# Mutating a minibinder against endoribonuclease YbeY

The target was YbeY from Betaproteobacteria, an endoribonuclease involved in ribosomal RNA maturation.

Target sequence: MSSNSKLLIDIQTASPAIEAALKKIASSALIKKWIKAATPLSGLLTLRFVNSTEGKKLNAAFRKKHYATNVLTFPYEHSKSALSADIIFCLPVIRKEAKEQGKTVKAHLAHLIVHGCLHAQGFDHEHEKETKKMEKLEVALLKKLGFTDPYLTTQ

Starting minibinder, 63 residues: LEENYTEEEFEIFKEFLKENGIEPIVYDGDGKKIELNEEQVKIMFIIVLLSLKEEEFKKFKEQ

Structure prediction before any mutation:
């Protein structure tokens, strides 16, 4: 099914510094292209990019850990006609992870955005079968967007 | 993560979640599903308020 749906995308940043850092990685138009490729539903998605301080507070609140998390997805509604979700990204963590994993920041960000969009739509990792199905979809979507498989390791 | 809200506003938010069948959950970057307790739902409420704030101002000003 083609994307004839109306998906409203709101990209928020916690500070001008985060906004500048995000722009160096990907334009808003490019980020919206990634989101629309992963999200064939109508509705509203809000993506909020935060610094390490906010990321640590969120991780402590939701995961009871004292270091920042990379992404948190709040899937409020995901019926065919009414998608509603907030997706929170900690940009400094995403940068650190990309370096540690030998990926470009752009590729790692694209993967996490697709990942968050799928969770916003109700995709789940509760069982191994569902986990593998979601990962296959992520790989397929990222390949269409020009990115390599994020789950492969190089020798 | 700082927003002012009243106890009545939070109770209304909780009732809204219940009435619309919205499960208060979050997914992390590893895909772990986390079911939220009441204190965590307060933080989710703050996130919702932050995400809607500028759109509500625009709608209000257009009246």
């Amino acid at each position: 099914m083609s994307s004839n749906s109306k998906l409203l995308i709101d990209i928020q940043t916690a500070s001008p510094a985060i906004e500048a850092a995000l722009k160096k990685i990907a334009s808003s138009a490019l980020i919206k292209k990634w989101i629309k490729a992963a999200t064939p539903l109508s509705g509203l998605l809000t993506l909020r990019f935060v610094n390490s301080t906010e990321g640590k507070k969120l991780n402590a609140a939701f995961r009871k850990k004292h270091y920042a998390t990379n992404v948190l997805t709040f899937p409020y509604e995901h019926s065919k006609s009414a998608l509603s979700a907030d997706i929170i990204f900690c940009l400094p963590v995403i940068r650190k992870e990309a370096k540690e994993q030998g990926k470009t920041v752009k590729a790692h960000l694209a993967h996490l955005i697709v990942h968050g969009c799928l969770h916003a739509q109700g995709f789940d990792h509760e069982h191994e079968k569902e986990t593998k199905k979601m990962e296959k979809l992520e790989v397929a979507l990222l390949k269409k967007l020009g990115f390599t498989d994020p789950y492969l390791t190089t020798q | 993560l700082e927003e002012n809200y009243t106890e009545e506003e939070f109770e209304i938010f909780k009732e809204f979640l219940k009435e619309n069948g919205i499960e208060p959950i979050v997914y992390d970057g590893d895909g772990k599903k986390i079911e939220l307790n009441e204190e965590q739902v307060k933080i989710m409420f703050i996130i919702v308020l932050l995400s809607l704030k500028e759109e509500e101002f625009k709608k209000f000003k257009e009246q």

The site centred on a target strand running from Val71 to Tyr76. Target Phe62, Phe74 and Tyr76 offered an aromatic surface, while His115, His119 and His125 formed a polar cluster. The binder paired its first strand with the target strand and laid its second helix across the aromatic rings.

All structures and binding effects described here were computed, and none was measured. Each round mutated the parent sequence, meaning the best design up to that point.

## Round 1: Tyr27 to His and Gly31 to His

Here is what this pair did in the model: it sharply lowered affinity. Binder Tyr27 had shared a backbone hydrogen bond with target Thr73 and rested against Pro75, His119 and Asp124, while binder Gly31 grazed the histidine cluster. The variant could not be placed reliably, so neither mutation could be singled out. Both were dropped.

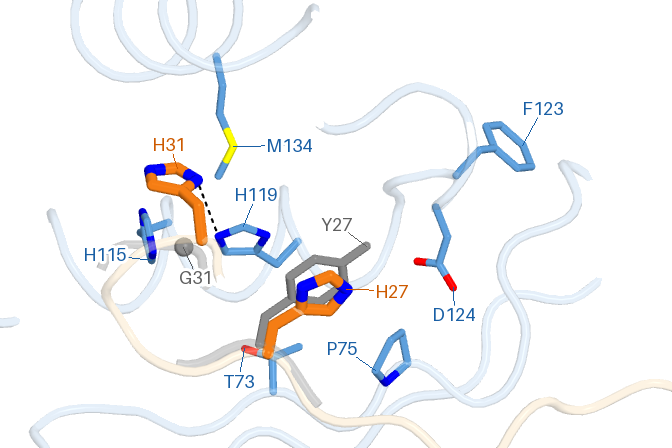
Tyr27 to His and Gly31 to His near target Thr73, Pro75 and His119, with old side chains gray, new ones orange and target residues blue. These views use one predicted model apiece and draw its polar contacts as dashes; a bond that most other predictions lack is treated as absent in the text.

## Round 2: Tyr27 to Val and Val48 to Arg

For this variant, the predicted strength of binding persisted. Binder Val27 kept the bond to target Thr73, which needs only backbone atoms, but no longer reached Asp124. In the second helix, Arg48 retained the contact with target Tyr76 and added a salt bridge to Asp86. The effects may have cancelled or both been small, and the parent sequence stayed.

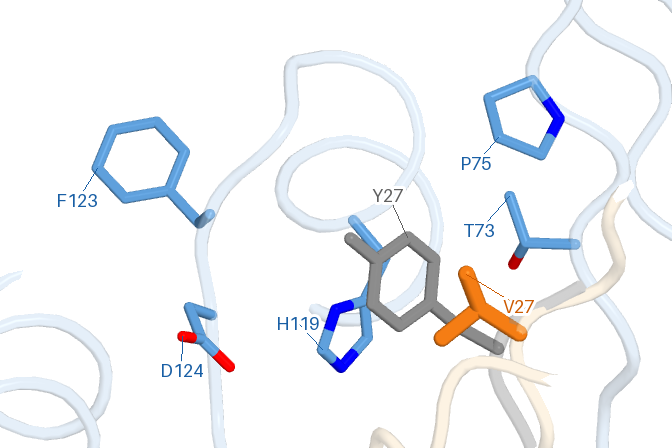
Tyr27 to Val beside target Thr73, Pro75 and Asp124.

## Round 3: Leu52 to Gln

The model's output for Leu52 to Gln was improved binding. Neither residue, at the start of the binder's third helix, touched the target steadily. However, neighbouring Lys53 gained packing against target Leu44 and Tyr76 and a hydrogen bond to Thr46, suggesting an indirect effect on how this segment settled. The variant became the parent sequence.

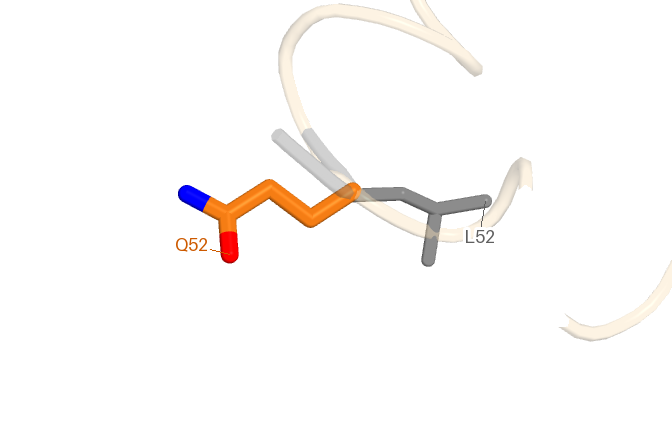
Leu52 to Gln, with no target residue near enough to draw.

## Round 4: Gln40 to Leu and Lys53 to Pro

As I read the prediction, this pair was a large loss for binding. Binder Gln40 had hydrogen-bonded to the backbone of target Ala61 and leaned on Phe62. Binder Lys53 had made polar links to target Thr46, Ala85 and Asp86. Neither new side chain can form such bonds, and proline also constrains the backbone, but no dependable complex emerged to show which mattered. Neither was kept.

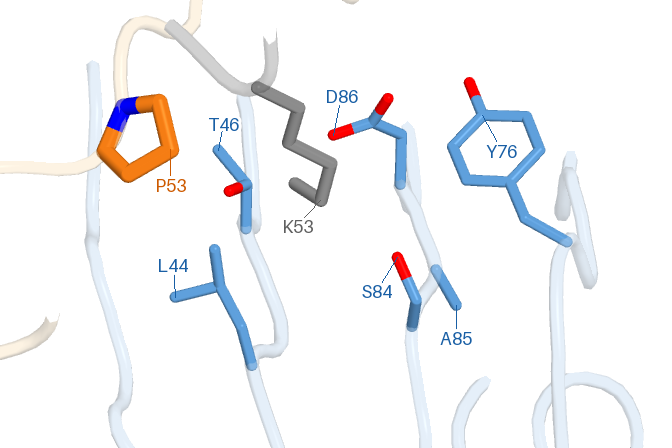
Lys53 to Pro, overlaid on the parent's pose, near target Thr46, Tyr76 and Asp86.

## Round 5: Leu1 to Ile and Leu36 to Met

In the modelled complex, this pair was an affinity-reducing change. Binder Leu1 had contacted target Glu54 and Leu58, whereas Ile1 found no lasting partner. In a binder loop, Met36 kept target Phe62 and also reached Phe74. Other contacts shifted both ways, including a lost salt bridge between binder Asp30 and target Arg63. Extra packing did not guarantee a better design, and the parent sequence stood.

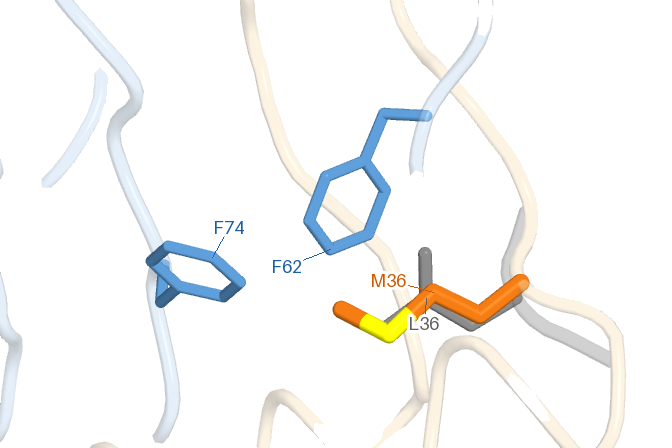
Leu36 to Met beside target Phe62 and Phe74.

## Round 6: Ile47 to Val and Ser51 to Gly

Here is what these smaller residues did: they left predicted affinity about unchanged. Binder Val47 still lay against target Phe74 and Asp86, but Gly51, in the following loop, gave up serine's hydrogen bond to Asp86. Binder Lys53 lost several contacts while Gln52 engaged target Leu44, perhaps in compensation. The pair was not carried forward.

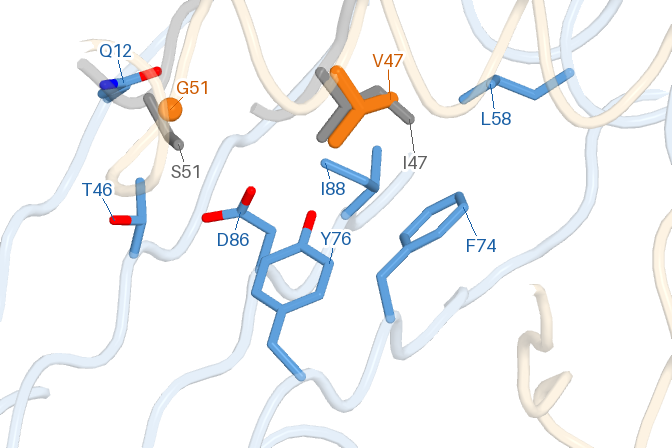
Ile47 to Val and Ser51 to Gly near target Thr46, Phe74 and Asp86.

## Round 7: Asp28 to Tyr and Lys53 to Met

For this variant, the computed strength of binding grew. In the binder's first strand, position 28 traded a salt bridge with target Arg63 for packing against Phe62 and Leu72. Met53 shed lysine's polar links and kept only target Tyr76, a suitable partner for a flexible, nonpolar side chain. Binder Ile47 also reached target Ile88, and binder Gln52 reached target Leu8 and Asp10. Both mutations entered the parent sequence, their separate contributions unknown.

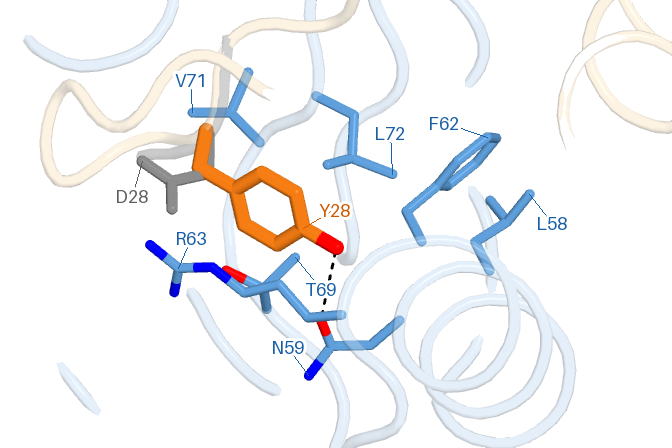
Asp28 to Tyr among target Phe62, Arg63 and Leu72.

## Round 8: Tyr28 to Val

The model returned essentially unaltered binding for Tyr28 to Val. Valine lost target Phe62 but kept Leu72 and touched Arg63 and Thr69. An aromatic ring therefore seemed unnecessary at this strand position, although the parent sequence retained Tyr28.

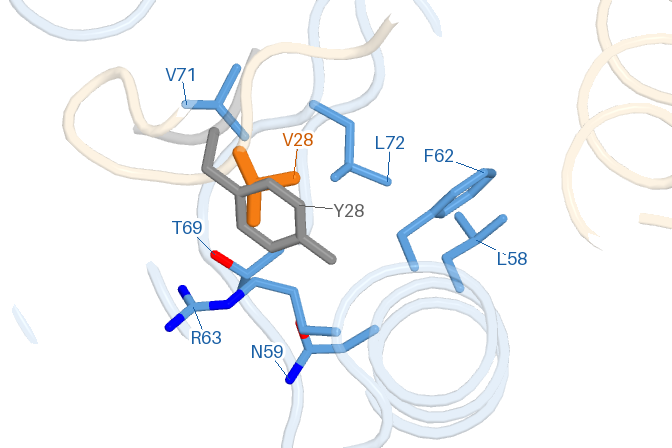
Tyr28 to Val near target Arg63, Thr69 and Leu72.

## Round 9: Gln52 to Pro

The way I see it, Gln52 to Pro was a predicted loss for binding. By now, binder Gln52 hydrogen-bonded to the backbones of target Leu8 and Leu45, and to Thr46 through both its side chain and backbone. Proline only packed against target Asp10, Leu44 and Thr46. Its lack of a backbone NH and a polar side chain plausibly explained the loss, and it was discarded.

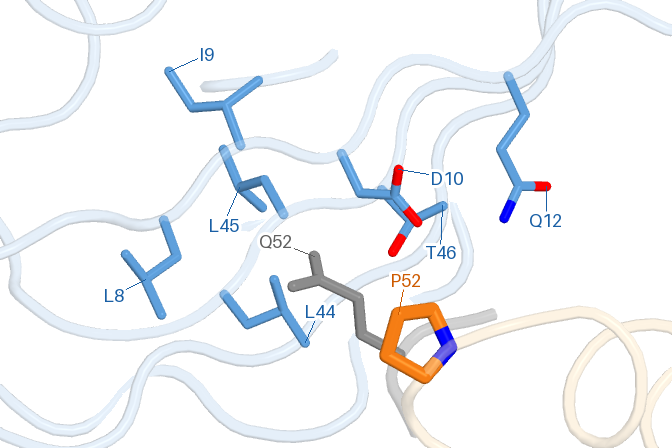
Gln52 to Pro near target Asp10, Leu44 and Thr46.

## Round 10: Leu1 to His and Gln52 to Met

For the modelled complex, this pair was an affinity-neutral change. Binder His1 let go of target Glu54 and Leu58. Met52 kept the backbone bond to target Thr46 and spread across Leu8, Ile9, Asp10, Leu44 and Leu45, so packing may have substituted for glutamine's side-chain bonds. The parent sequence was unchanged.

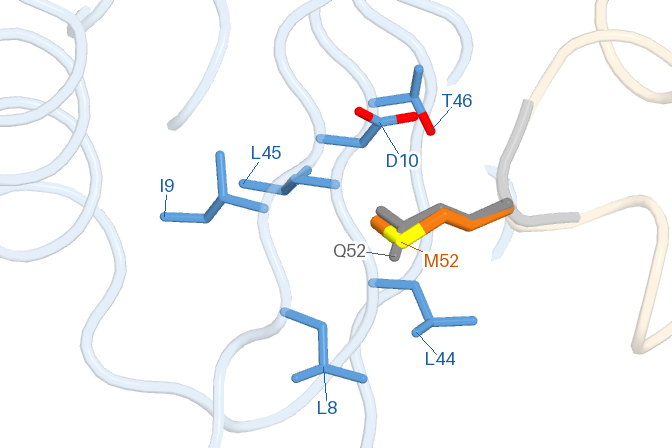
Gln52 to Met beside target Leu8, Ile9, Leu44 and Thr46.

## Round 11: Gln40 to Leu

Here is what Gln40 to Leu did alone: it greatly lowered predicted affinity. No trustworthy binding arrangement remained. Leucine might suit target Phe62, but it cannot replace glutamine's hydrogen bond to the Ala61 backbone, which probably helped anchor the binder's second helix. This mutation could thus have sufficed for the loss in round 4, and it was again rejected.

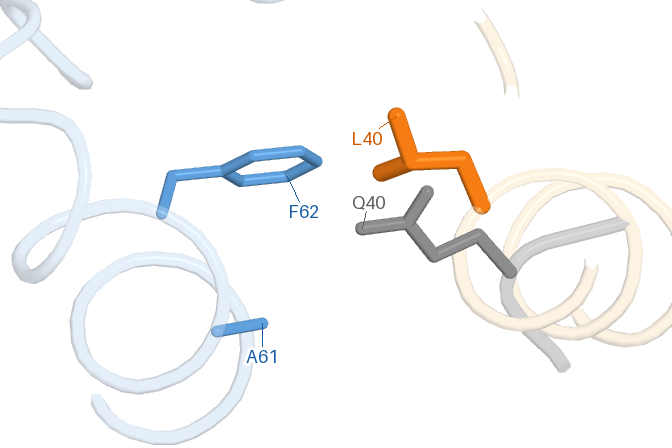
Gln40 to Leu beside target Ala61 and Phe62.

## Round 12: Leu1 to Asn and Gly29 to Tyr

For this variant, the expected strength of binding shrank drastically. Binder Gly29, just after the first strand, had made backbone hydrogen bonds to target Val71 and His115, and a bulky ring may not fit so close an approach. However, the variant's placement was uncertain, and replacing Leu1, which had contacted target Glu54 and Leu58, could have contributed. Both were dropped.

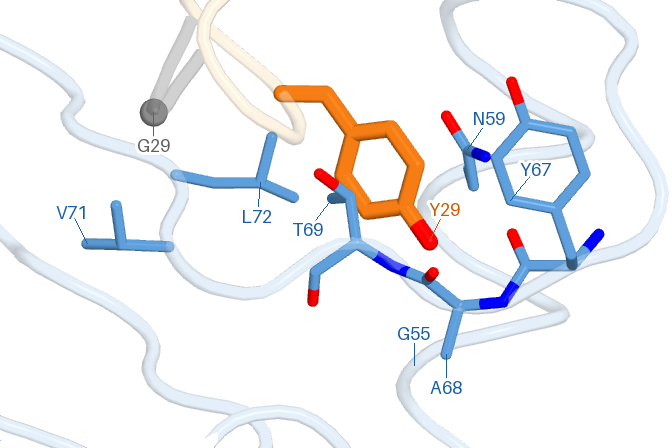
Gly29 to Tyr, overlaid on the parent's pose, near target Asn59, Tyr67 and Val71.

## Round 13: Tyr27 to Phe and Ile34 to Trp

The model reported severely impaired binding for this pair. Phe27 removed only a hydroxyl from the ring that had rested on target Pro75, His119 and Asp124. Trp34 added bulk in the binder's second strand, where isoleucine had no stable target contact. Crowding by tryptophan was plausible, but without a credible complex the cause stayed open. The parent sequence remained.

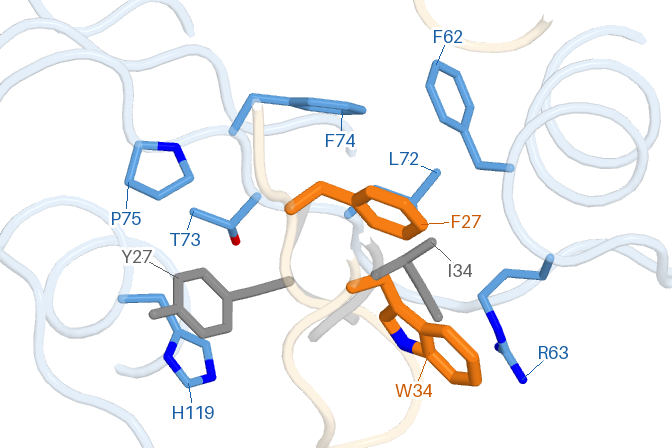
Tyr27 to Phe and Ile34 to Trp near target Phe62, Pro75 and His119.

## Round 14: Tyr28 to Asp and Gln52 to His

I read this pair as a predicted gain for binding. The restored Asp28 gave up tyrosine's packing and made a backbone hydrogen bond to target His115. His52 left target Leu8 and Asp10, kept both kinds of bond to Thr46, added one to Ser84, and nestled against Leu44, Leu45 and Ala85. A ring that both packs and hydrogen-bonds may suit this mixed surface, though its effect was not isolated. Both mutations joined the parent sequence.

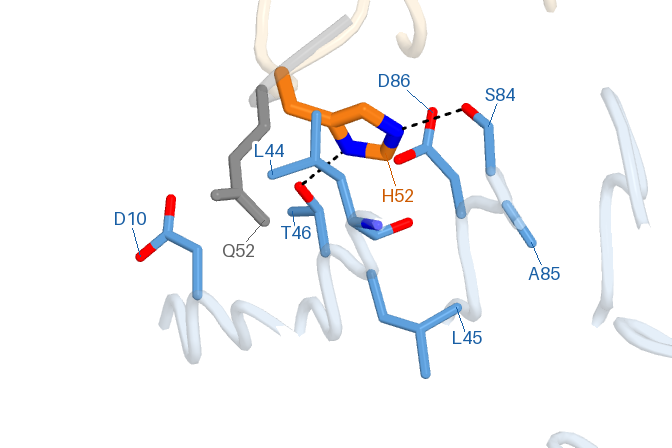
Gln52 to His among target Leu44, Thr46, Ser84 and Ala85.

## Round 15: His52 to Gly

In the computed complex, His52 to Gly was a strongly affinity-reducing change. Glycine merely brushed target Leu44 and Thr46, losing histidine's hydrogen bonds and packing, and its flexibility may also have loosened the third helix. New salt bridges from binder Asp28 and Asp30 to target Arg63 did not compensate, so His52 stayed.

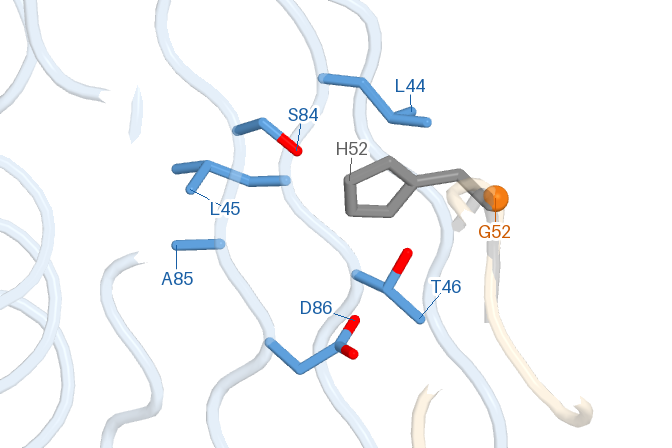
His52 to Gly near target Leu44, Thr46 and Ser84.

## Round 16: Gly31 to Ser

Here is what Gly31 to Ser did: it kept predicted affinity about level. Where glycine in the binder's second strand had hardly met target His115, His119 and His125, serine hydrogen-bonded to each. The cost of stripping water from these polar groups may have offset the bonds. Serine was not adopted.

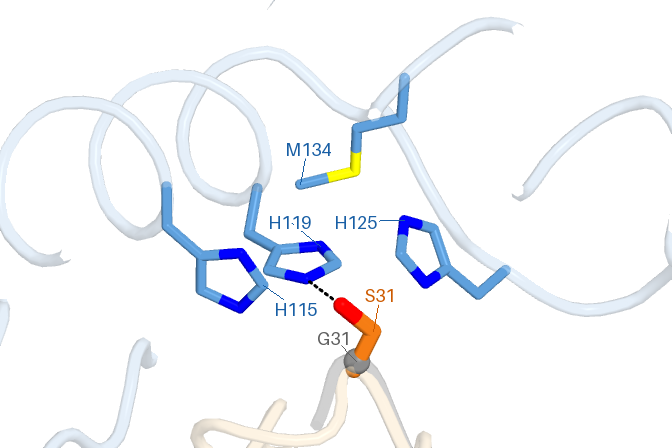
Gly31 to Ser beside target His115, His119 and His125.

## The resulting design

The best design came from round 14 and was predicted to bind far better than the start. Because position 28 returned to aspartate, it differed only by Leu52 to His and Lys53 to Met.

Final sequence: LEENYTEEEFEIFKEFLKENGIEPIVYDGDGKKIELNEEQVKIMFIIVLLSHMEEEFKKFKEQ

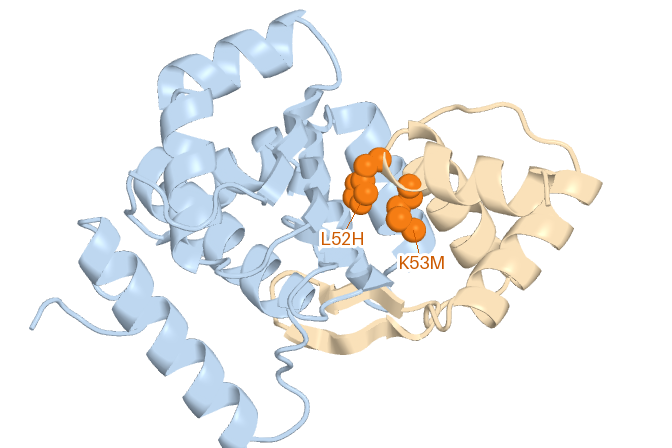
The final complex, with the target pale blue, the binder pale orange and side chains differing from the start as orange spheres.

## What YbeY wants from a binder

The predictions favored backbone pairing from binder positions 27 and 29 to target Thr73 and Val71, with nonpolar binder residues Val26, Leu36, Ile43, Met44 and Ile47 covering the aromatic surface. They favored a hydrogen-bonding glutamine at binder position 40. At 52, they preferred a residue that packed near target Leu44 while bonding to Thr46, with histidine next to Met53 in the best design. Position 28 tolerated varied side chains, and extra polar bonds from 31 or 48 brought no evident gain.

The predictions argued against leucine at 40 and glycine or proline at 52. Bulky replacements at 29, 31 and 34 also looked risky, although each was tried only alongside another mutation.